# Binding a helical face of adenosylcobinamide kinase

The surface covered by the binder on bacterial adenosylcobinamide kinase consisted mainly of one helix and the loop leading into it. Nonpolar side chains lay beside a histidine, with lysine and arginines further along the helix and a glutamate near the loop. The binder was a helical minibinder of 94 residues.

Target sequence: MIIFISGGARSGKSSYAESLCMQLARPGTPLIYLATARPLDAEMKQRIRRHRQGRARCWQTIEDGKDLNRVLKHCARGSIVLVDCLTIWLSFLLFEEGLPVVHILAKARRMLATARQKQLTLVLVSNDVNEGIPPADHEVARYIYALERLHRLCVAEADHAIQVVAGQVLSWKGEQRWTGSEA

Starting binder sequence: PSKKDRRKEEYVKESVEGIEDMIQAASPKVKKMLKPIIKDLKKLAKKIEKQGGEVTKEDKKEIKKIVKKMRKAAKKSDPIMREFLEVTIKMLEQ

Folding the sequences together gives this model.
Amino acid sequence: MIIFISGGARSGKSSYAESLCMQLARPGTPLIYLATARPLDAEMKQRIRRHRQGRARCWQTIEDGKDLNRVLKHCARGSIVLVDCLTIWLSFLLFEEGLPVVHILAKARRMLATARQKQLTLVLVSNDVNEGIPPADHEVARYIYALERLHRLCVAEADHAIQVVAGQVLSWKGEQRWTGSEA
Amino acid sequence: PSKKDRRKEEYVKESVEGIEDMIQAASPKVKKMLKPIIKDLKKLAKKIEKQGGEVTKEDKKEIKKIVKKMRKAAKKSDPIMREFLEVTIKMLEQ
């Protein structure tokens, strides 16, 4: 099962995604928190530290900003994997690795296919596209374009697409609406 | 090896990885066309690595040959695979 969750900064999307994973978990289900950031800022480092130190939690934390597919291949079948977040993963591949957008999309397709093959519950967290001021330079515009392309792919492949806006949860089933439509 | 040669070697390696990431999404016909292309690119990447990263005239000629095969595959591909192959061709031709 593939679940895509988007929202603005400070929307509560990560907390919602964590709660959703906990609700979906059955006894003995592995819960994996995949942090895509290399430690970039103090807030993310603190979030990662909190996940590792929780005694009452059943989460396993993995830090990997490069090869998400390799991480998923090593997950036990039926695991729940929370990827936090696609935005940082994209930024790394686009700007530090210098990959073409379509090669990044190819990596995403492979990750999604691995999740299906291993019967994972894959929960993908990302920022909303186009919620801010229009980009003022070509690098920001290229990033927004790439993120939009990545989100279209993820929504198309997802079983559920959810948006978190100011603590409100909006369920989007765009593929069900227009592909198997009701009158 | 020059900066240009190192970049070309990187592009060949990245093309292998990218096509391997995409091939399961290809139609049976396009998959049949891409498999020998992957094999050729892997062989070329291994050859360049054994040369210490130097890219010869023969290697550039092999790239042009592989690109021709990729263009044929792109023409028979759906729009998503076609875009991927066309960008990959551009990368290899730099």

Binder helix 1 reached target L99, A106, K107 and R110, while binder helix 4 met target P100, V102, H103, R109 and R149. All structures and outcomes here came from computation, and no affinity was measured. Each design was made from, and compared with, the best one so far, called the reference. The starting binder held that role first.

## 1. D21W

Swapping D21 in binder helix 1 for tryptophan caused a large predicted loss. The aspartate had rested against target A106 and formed salt bridges with K107 and R110, whereas the variant could not be placed reliably. A bulky, neutral ring probably suited this positively charged spot poorly.

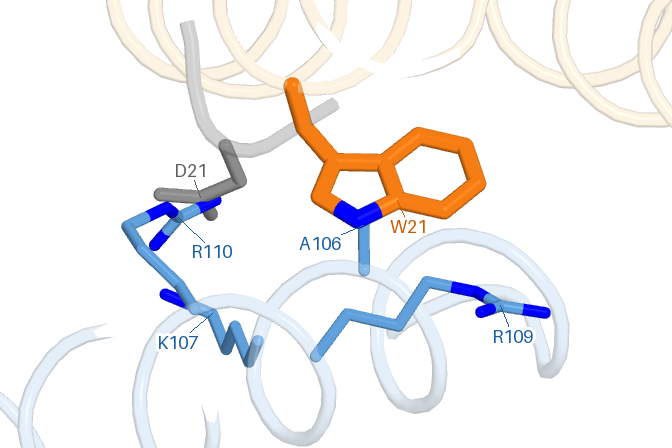
D21W near target A106, K107, R109 and R110, with the old side chain gray, the new one orange and target residues blue. Here and below, any dashes link polar atoms that lie close in one sampled model; only those that persist from model to model count as bonds in the text.

## 2. M22E

With M22E, also in helix 1, predicted affinity was far lower. The methionine had packed against target A106, and no dependable binding arrangement emerged for glutamate. Alanine's methyl group offers nothing to compensate a partly buried charge, which may explain the loss.

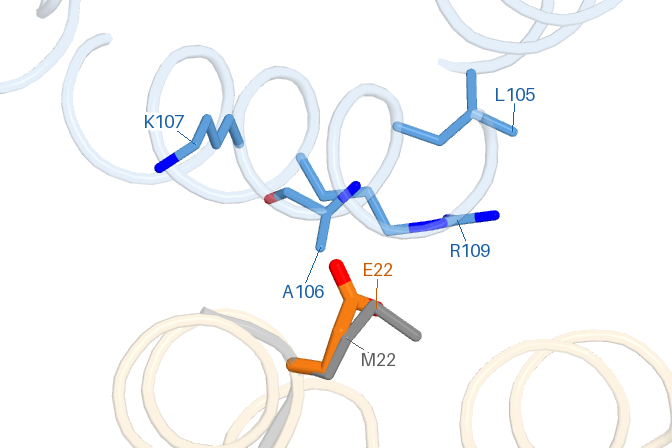
M22E laid onto the reference pose, near target L105, A106, K107 and R109.

## 3. I80Y

The I80Y design, altered in binder helix 4, underperformed in silico. Isoleucine had leaned on target R109, whose long side chain offers nonpolar surface as well as charge. The variant's placement was uncertain, but tyrosine may have been too large for that space.

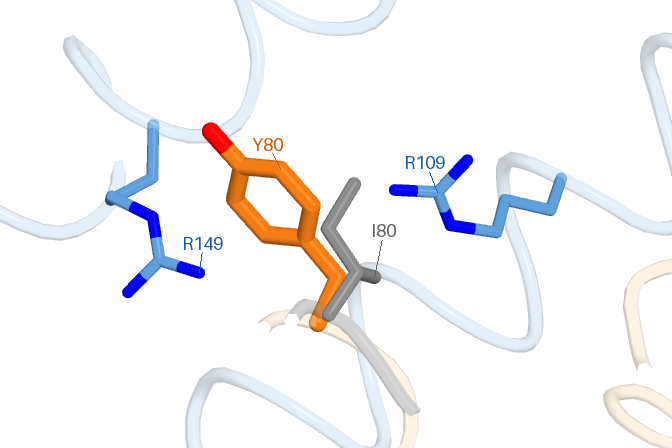
I80Y overlaid on the reference pose, beside target R109 and R149.

## 4. E83Y

E83Y in helix 4 was predicted to be very harmful. Glutamate had touched target V102 and made a salt bridge with R149, and the tyrosine variant had no well-defined pose. Losing the charge pair was a likely cause, perhaps compounded by added bulk. The starting binder remained the reference.

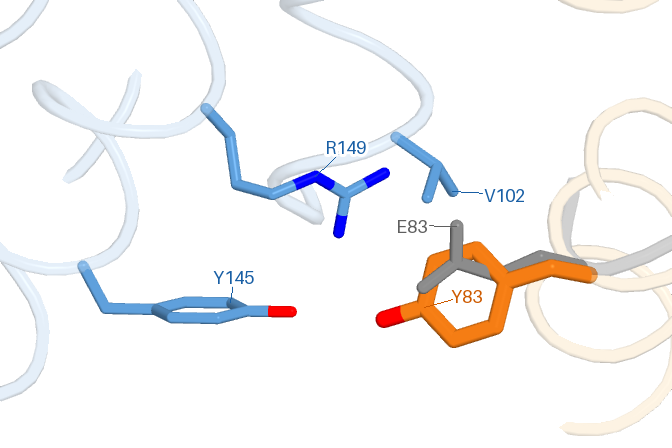
E83Y superimposed on the reference pose, with target V102, Y145 and R149.

## 5. E14Y

The helix 1 swap E14Y brought a large predicted gain. Tyrosine kept the glutamate's contact with target L99 and added a hydrogen bond to the backbone of target E97, although binder M91 lost contact with target H103. The benefit could have come from the new bond, or from removing a negative charge beside a leucine and another acid. This design became the reference.

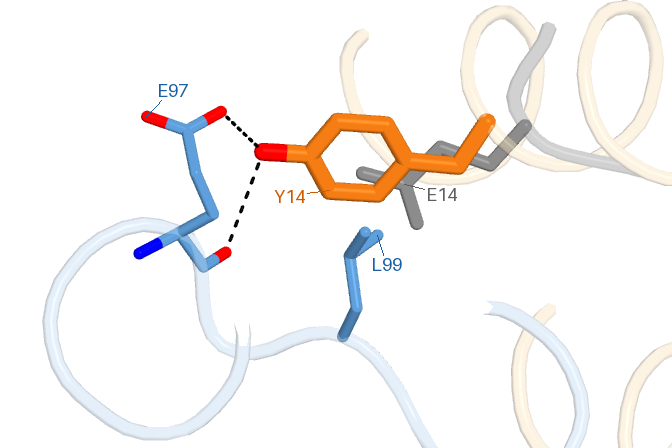
E14Y beside target E97 and L99.

## 6. F84L

Predicted affinity fell sharply with F84L in helix 4. The phenylalanine had spanned target V102, H103 and A106 at the centre of the site, and the leucine variant found no convincing fit. Leucine is also hydrophobic, so the ring's reach and flat shape probably mattered.

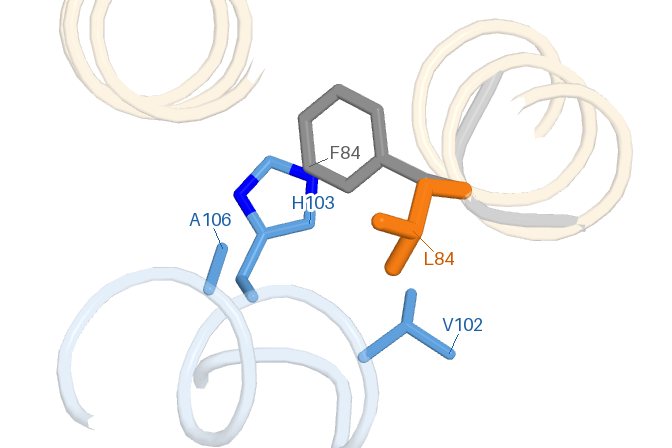
F84L laid onto the reference pose, with target V102, H103 and A106.

## 7. D21E

The D21E design underperformed in silico by a wide margin. Aspartate had paired with target K107 and R110 while lying against A106. Glutamate preserved the charge, yet the complex could no longer be modelled with confidence. Together with D21W, this suggested a position with little room, where even an extra methylene could misplace the acid.

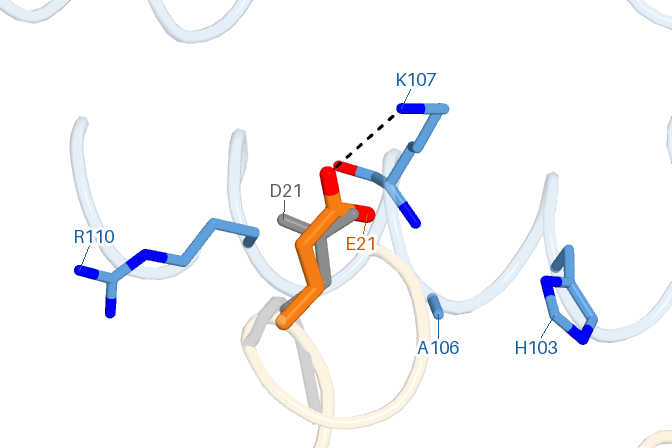
D21E near target H103, A106, K107 and R110.

## 8. R7H

R7H, early in binder helix 1, gave a predicted loss. Neither arginine nor histidine made a persistent contact with the target, so the contacts did not explain the result.

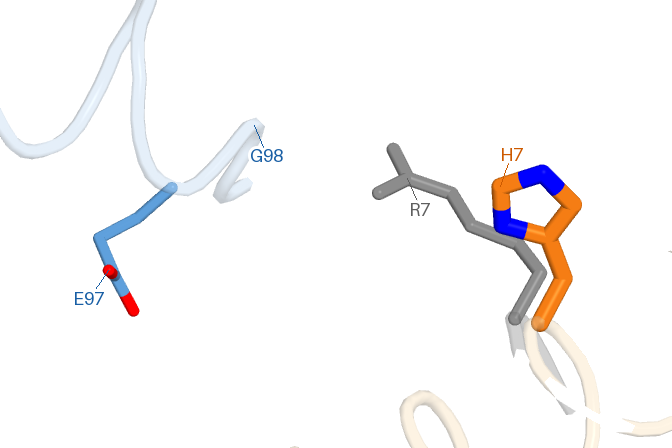
R7H shown with target E97 and G98.

## 9. S15H

Introducing S15H into helix 1 left predicted affinity much lower. Serine had only grazed target H103, and the variant's position on the target was unresolved. A histidine ring may have crowded a gap that accommodated serine. Design 5 remained the reference.

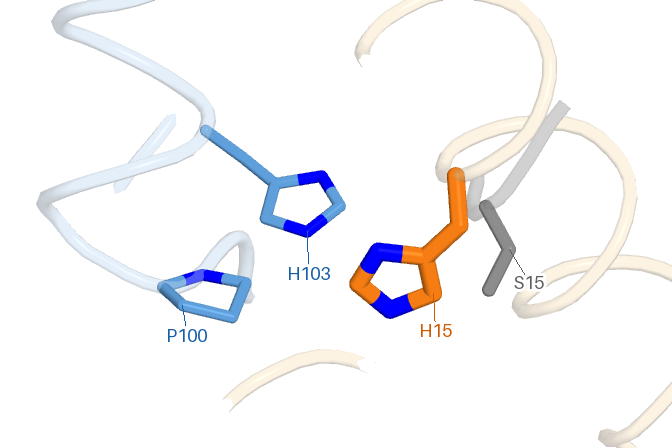
S15H overlaid on the reference pose, near target P100 and H103.

## 10. E10K and M33D

Combining E10K in helix 1 with M33D in helix 2 produced a design that outperformed the reference in silico. Binder E10 had made no lasting target contact, while the new lysine brushed target E97. Position 33 had no consistent contact before or after. Reversing a charge near E97 plausibly helped, but neither swap was tested alone. Both were carried forward in the new reference.

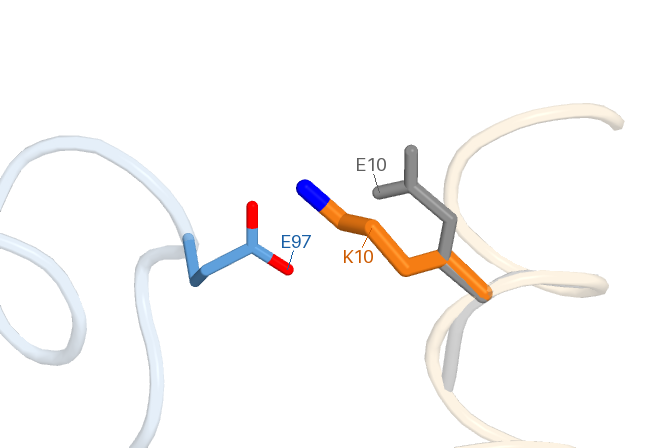
E10K beside target E97.

## 11. A25F

A25F in helix 1 was predicted to be helpful. Alanine had not engaged the target in any sustained way, whereas phenylalanine lay against target R109, R110 and A113. Aromatic rings can pack well along arginine side chains, so the gain probably came from covering more of the target helix. This design became the reference.

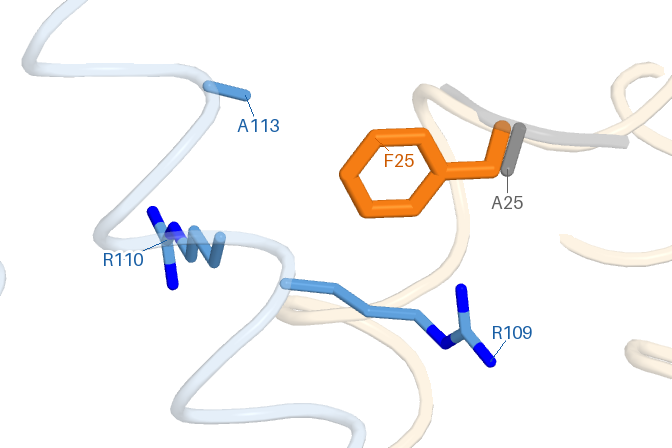
A25F with target R109, R110 and A113.

## 12. Q24D

Predicted affinity was essentially unchanged by Q24D in helix 1. Glutamine had only skimmed target R110 and A113, and the shorter aspartate made no regular contact. Those marginal contacts apparently contributed little. The swap was not kept.

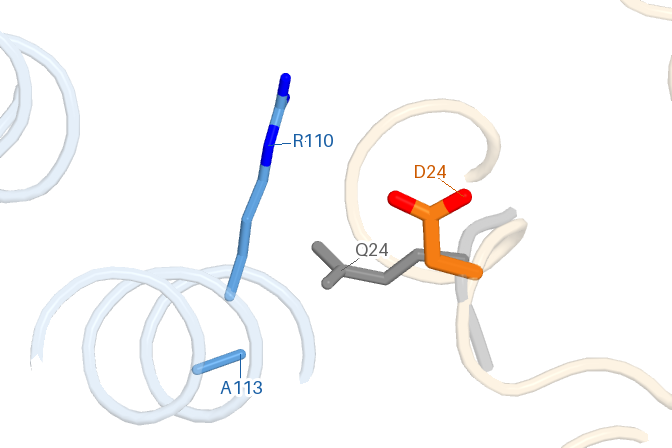
Q24D near target R110 and A113.

## 13. Y14N

The Y14N swap was predicted to be harmless, leaving the design about level with the reference. There, tyrosine had packed against target E97 and L99 and hydrogen-bonded to E97, including its backbone. Asparagine retained only the L99 contact, but binder K10 now bonded to the E97 backbone, and binder M91 regained target H103.

These shifts may have compensated for the missing ring. Alternatively, much of the gain in design 5 may have come from removing glutamate's charge. The reference kept Y14.

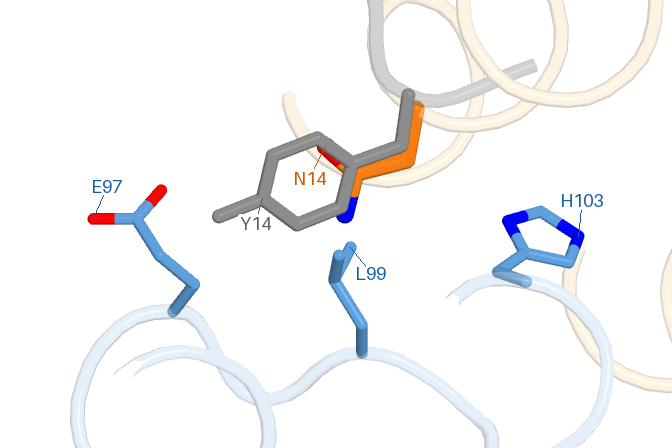
Y14N with target E97, L99 and H103.

## 14. Q24E and T88I

Together, Q24E in helix 1 and T88I in helix 4 caused a large predicted loss. Binder Q24 had lightly touched target R110 and A113, while T88 had packed against and hydrogen-bonded to target H103. No trustworthy pose emerged for the variant. Isoleucine lacks threonine's hydroxyl, and position 24 had tolerated another acid, so T88I was the likelier cause, though it was not isolated.

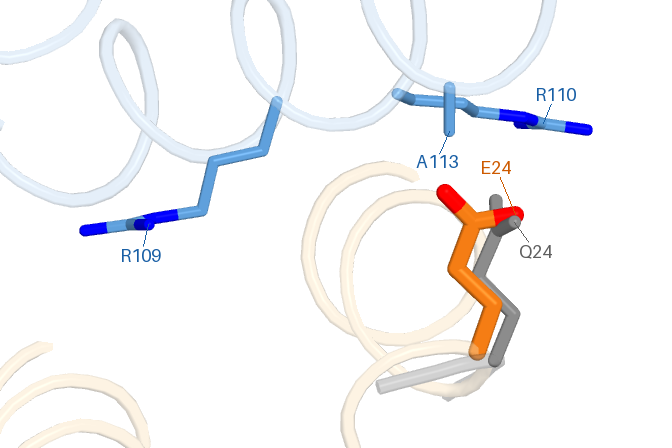
Q24E superimposed on the reference pose, near target R109, R110 and A113.

## 15. F25Q and V87Q

The design pairing F25Q in helix 1 with V87Q in helix 4 greatly underperformed in silico. Where binder F25 had covered target R109, R110 and A113, glutamine scarcely reached R109. Binder Q87 kept valine's contacts with target P100 and V102, but put a polar amide by nonpolar surface.

Elsewhere, binder D21 lost its packing and salt bridge with target K107, and binder Y14 lost its bond to the target E97 backbone. New contacts, including a salt bridge from binder K10 to target E97, apparently did not compensate. Either swap or both could have been responsible, and neither was kept.

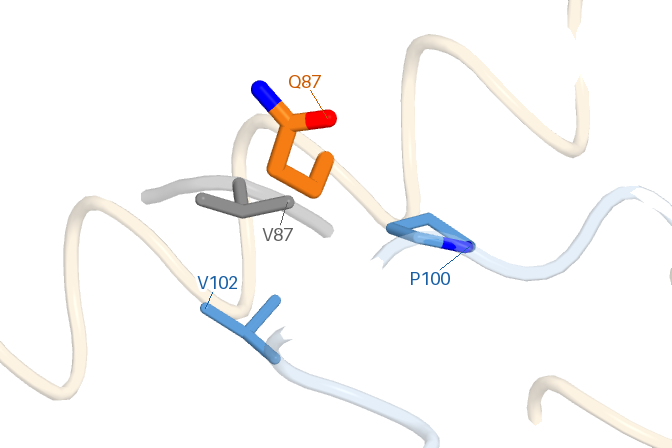
V87Q beside target P100 and V102.

## What the predictions favored

The best design overall was design 11, carrying E10K, E14Y, A25F and M33D. It far outperformed the starting binder in silico, and its interface was modelled with confidence.

Final binder sequence: PSKKDRRKEKYVKYSVEGIEDMIQFASPKVKKDLKPIIKDLKKLAKKIEKQGGEVTKEDKKEIKKIVKKMRKAAKKSDPIMREFLEVTIKMLEQ

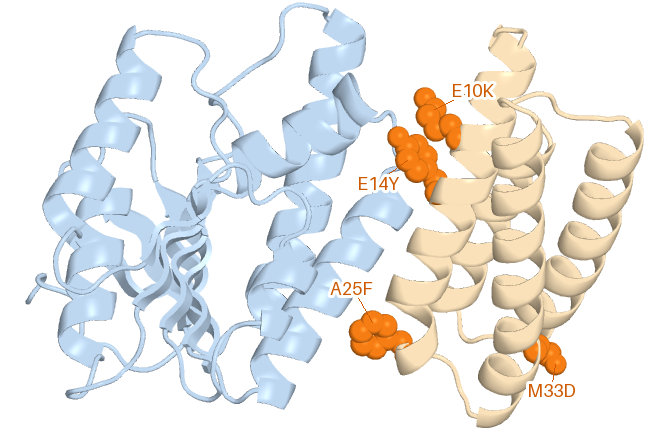
The whole final complex, with the target pale blue, the binder pale orange and side chains that differ from the start as orange spheres.

On binder helix 1, the predictions favored a short acid at position 21 against target K107 and R110, with nonpolar M22 and aromatic F25 covering the neighboring helix surface. Binder E17 also paired with K107 but was never varied. Near target E97 and L99, they favored a neutral residue at position 14, with tyrosine and asparagine comparable in a binder carrying K10. Binder K10 and D33 were supported only as a pair.

On binder helix 4, the preferred arrangement placed aromatic F84 over target V102, H103 and A106, acidic E83 by target R149, and aliphatic I80 against target R109. Nonpolar V87 and hydrogen-bonding T88 also belonged to this face, although both were changed only in paired swaps.

The predictions argued against larger side chains at binder positions 15, 21 and 80, an acid at 14 or 22, and giving up the acid at 83 or the ring at 84. Overall, they favored closely fitted nonpolar packing, bordered by acids of suitable length to meet the target's lysine and arginines.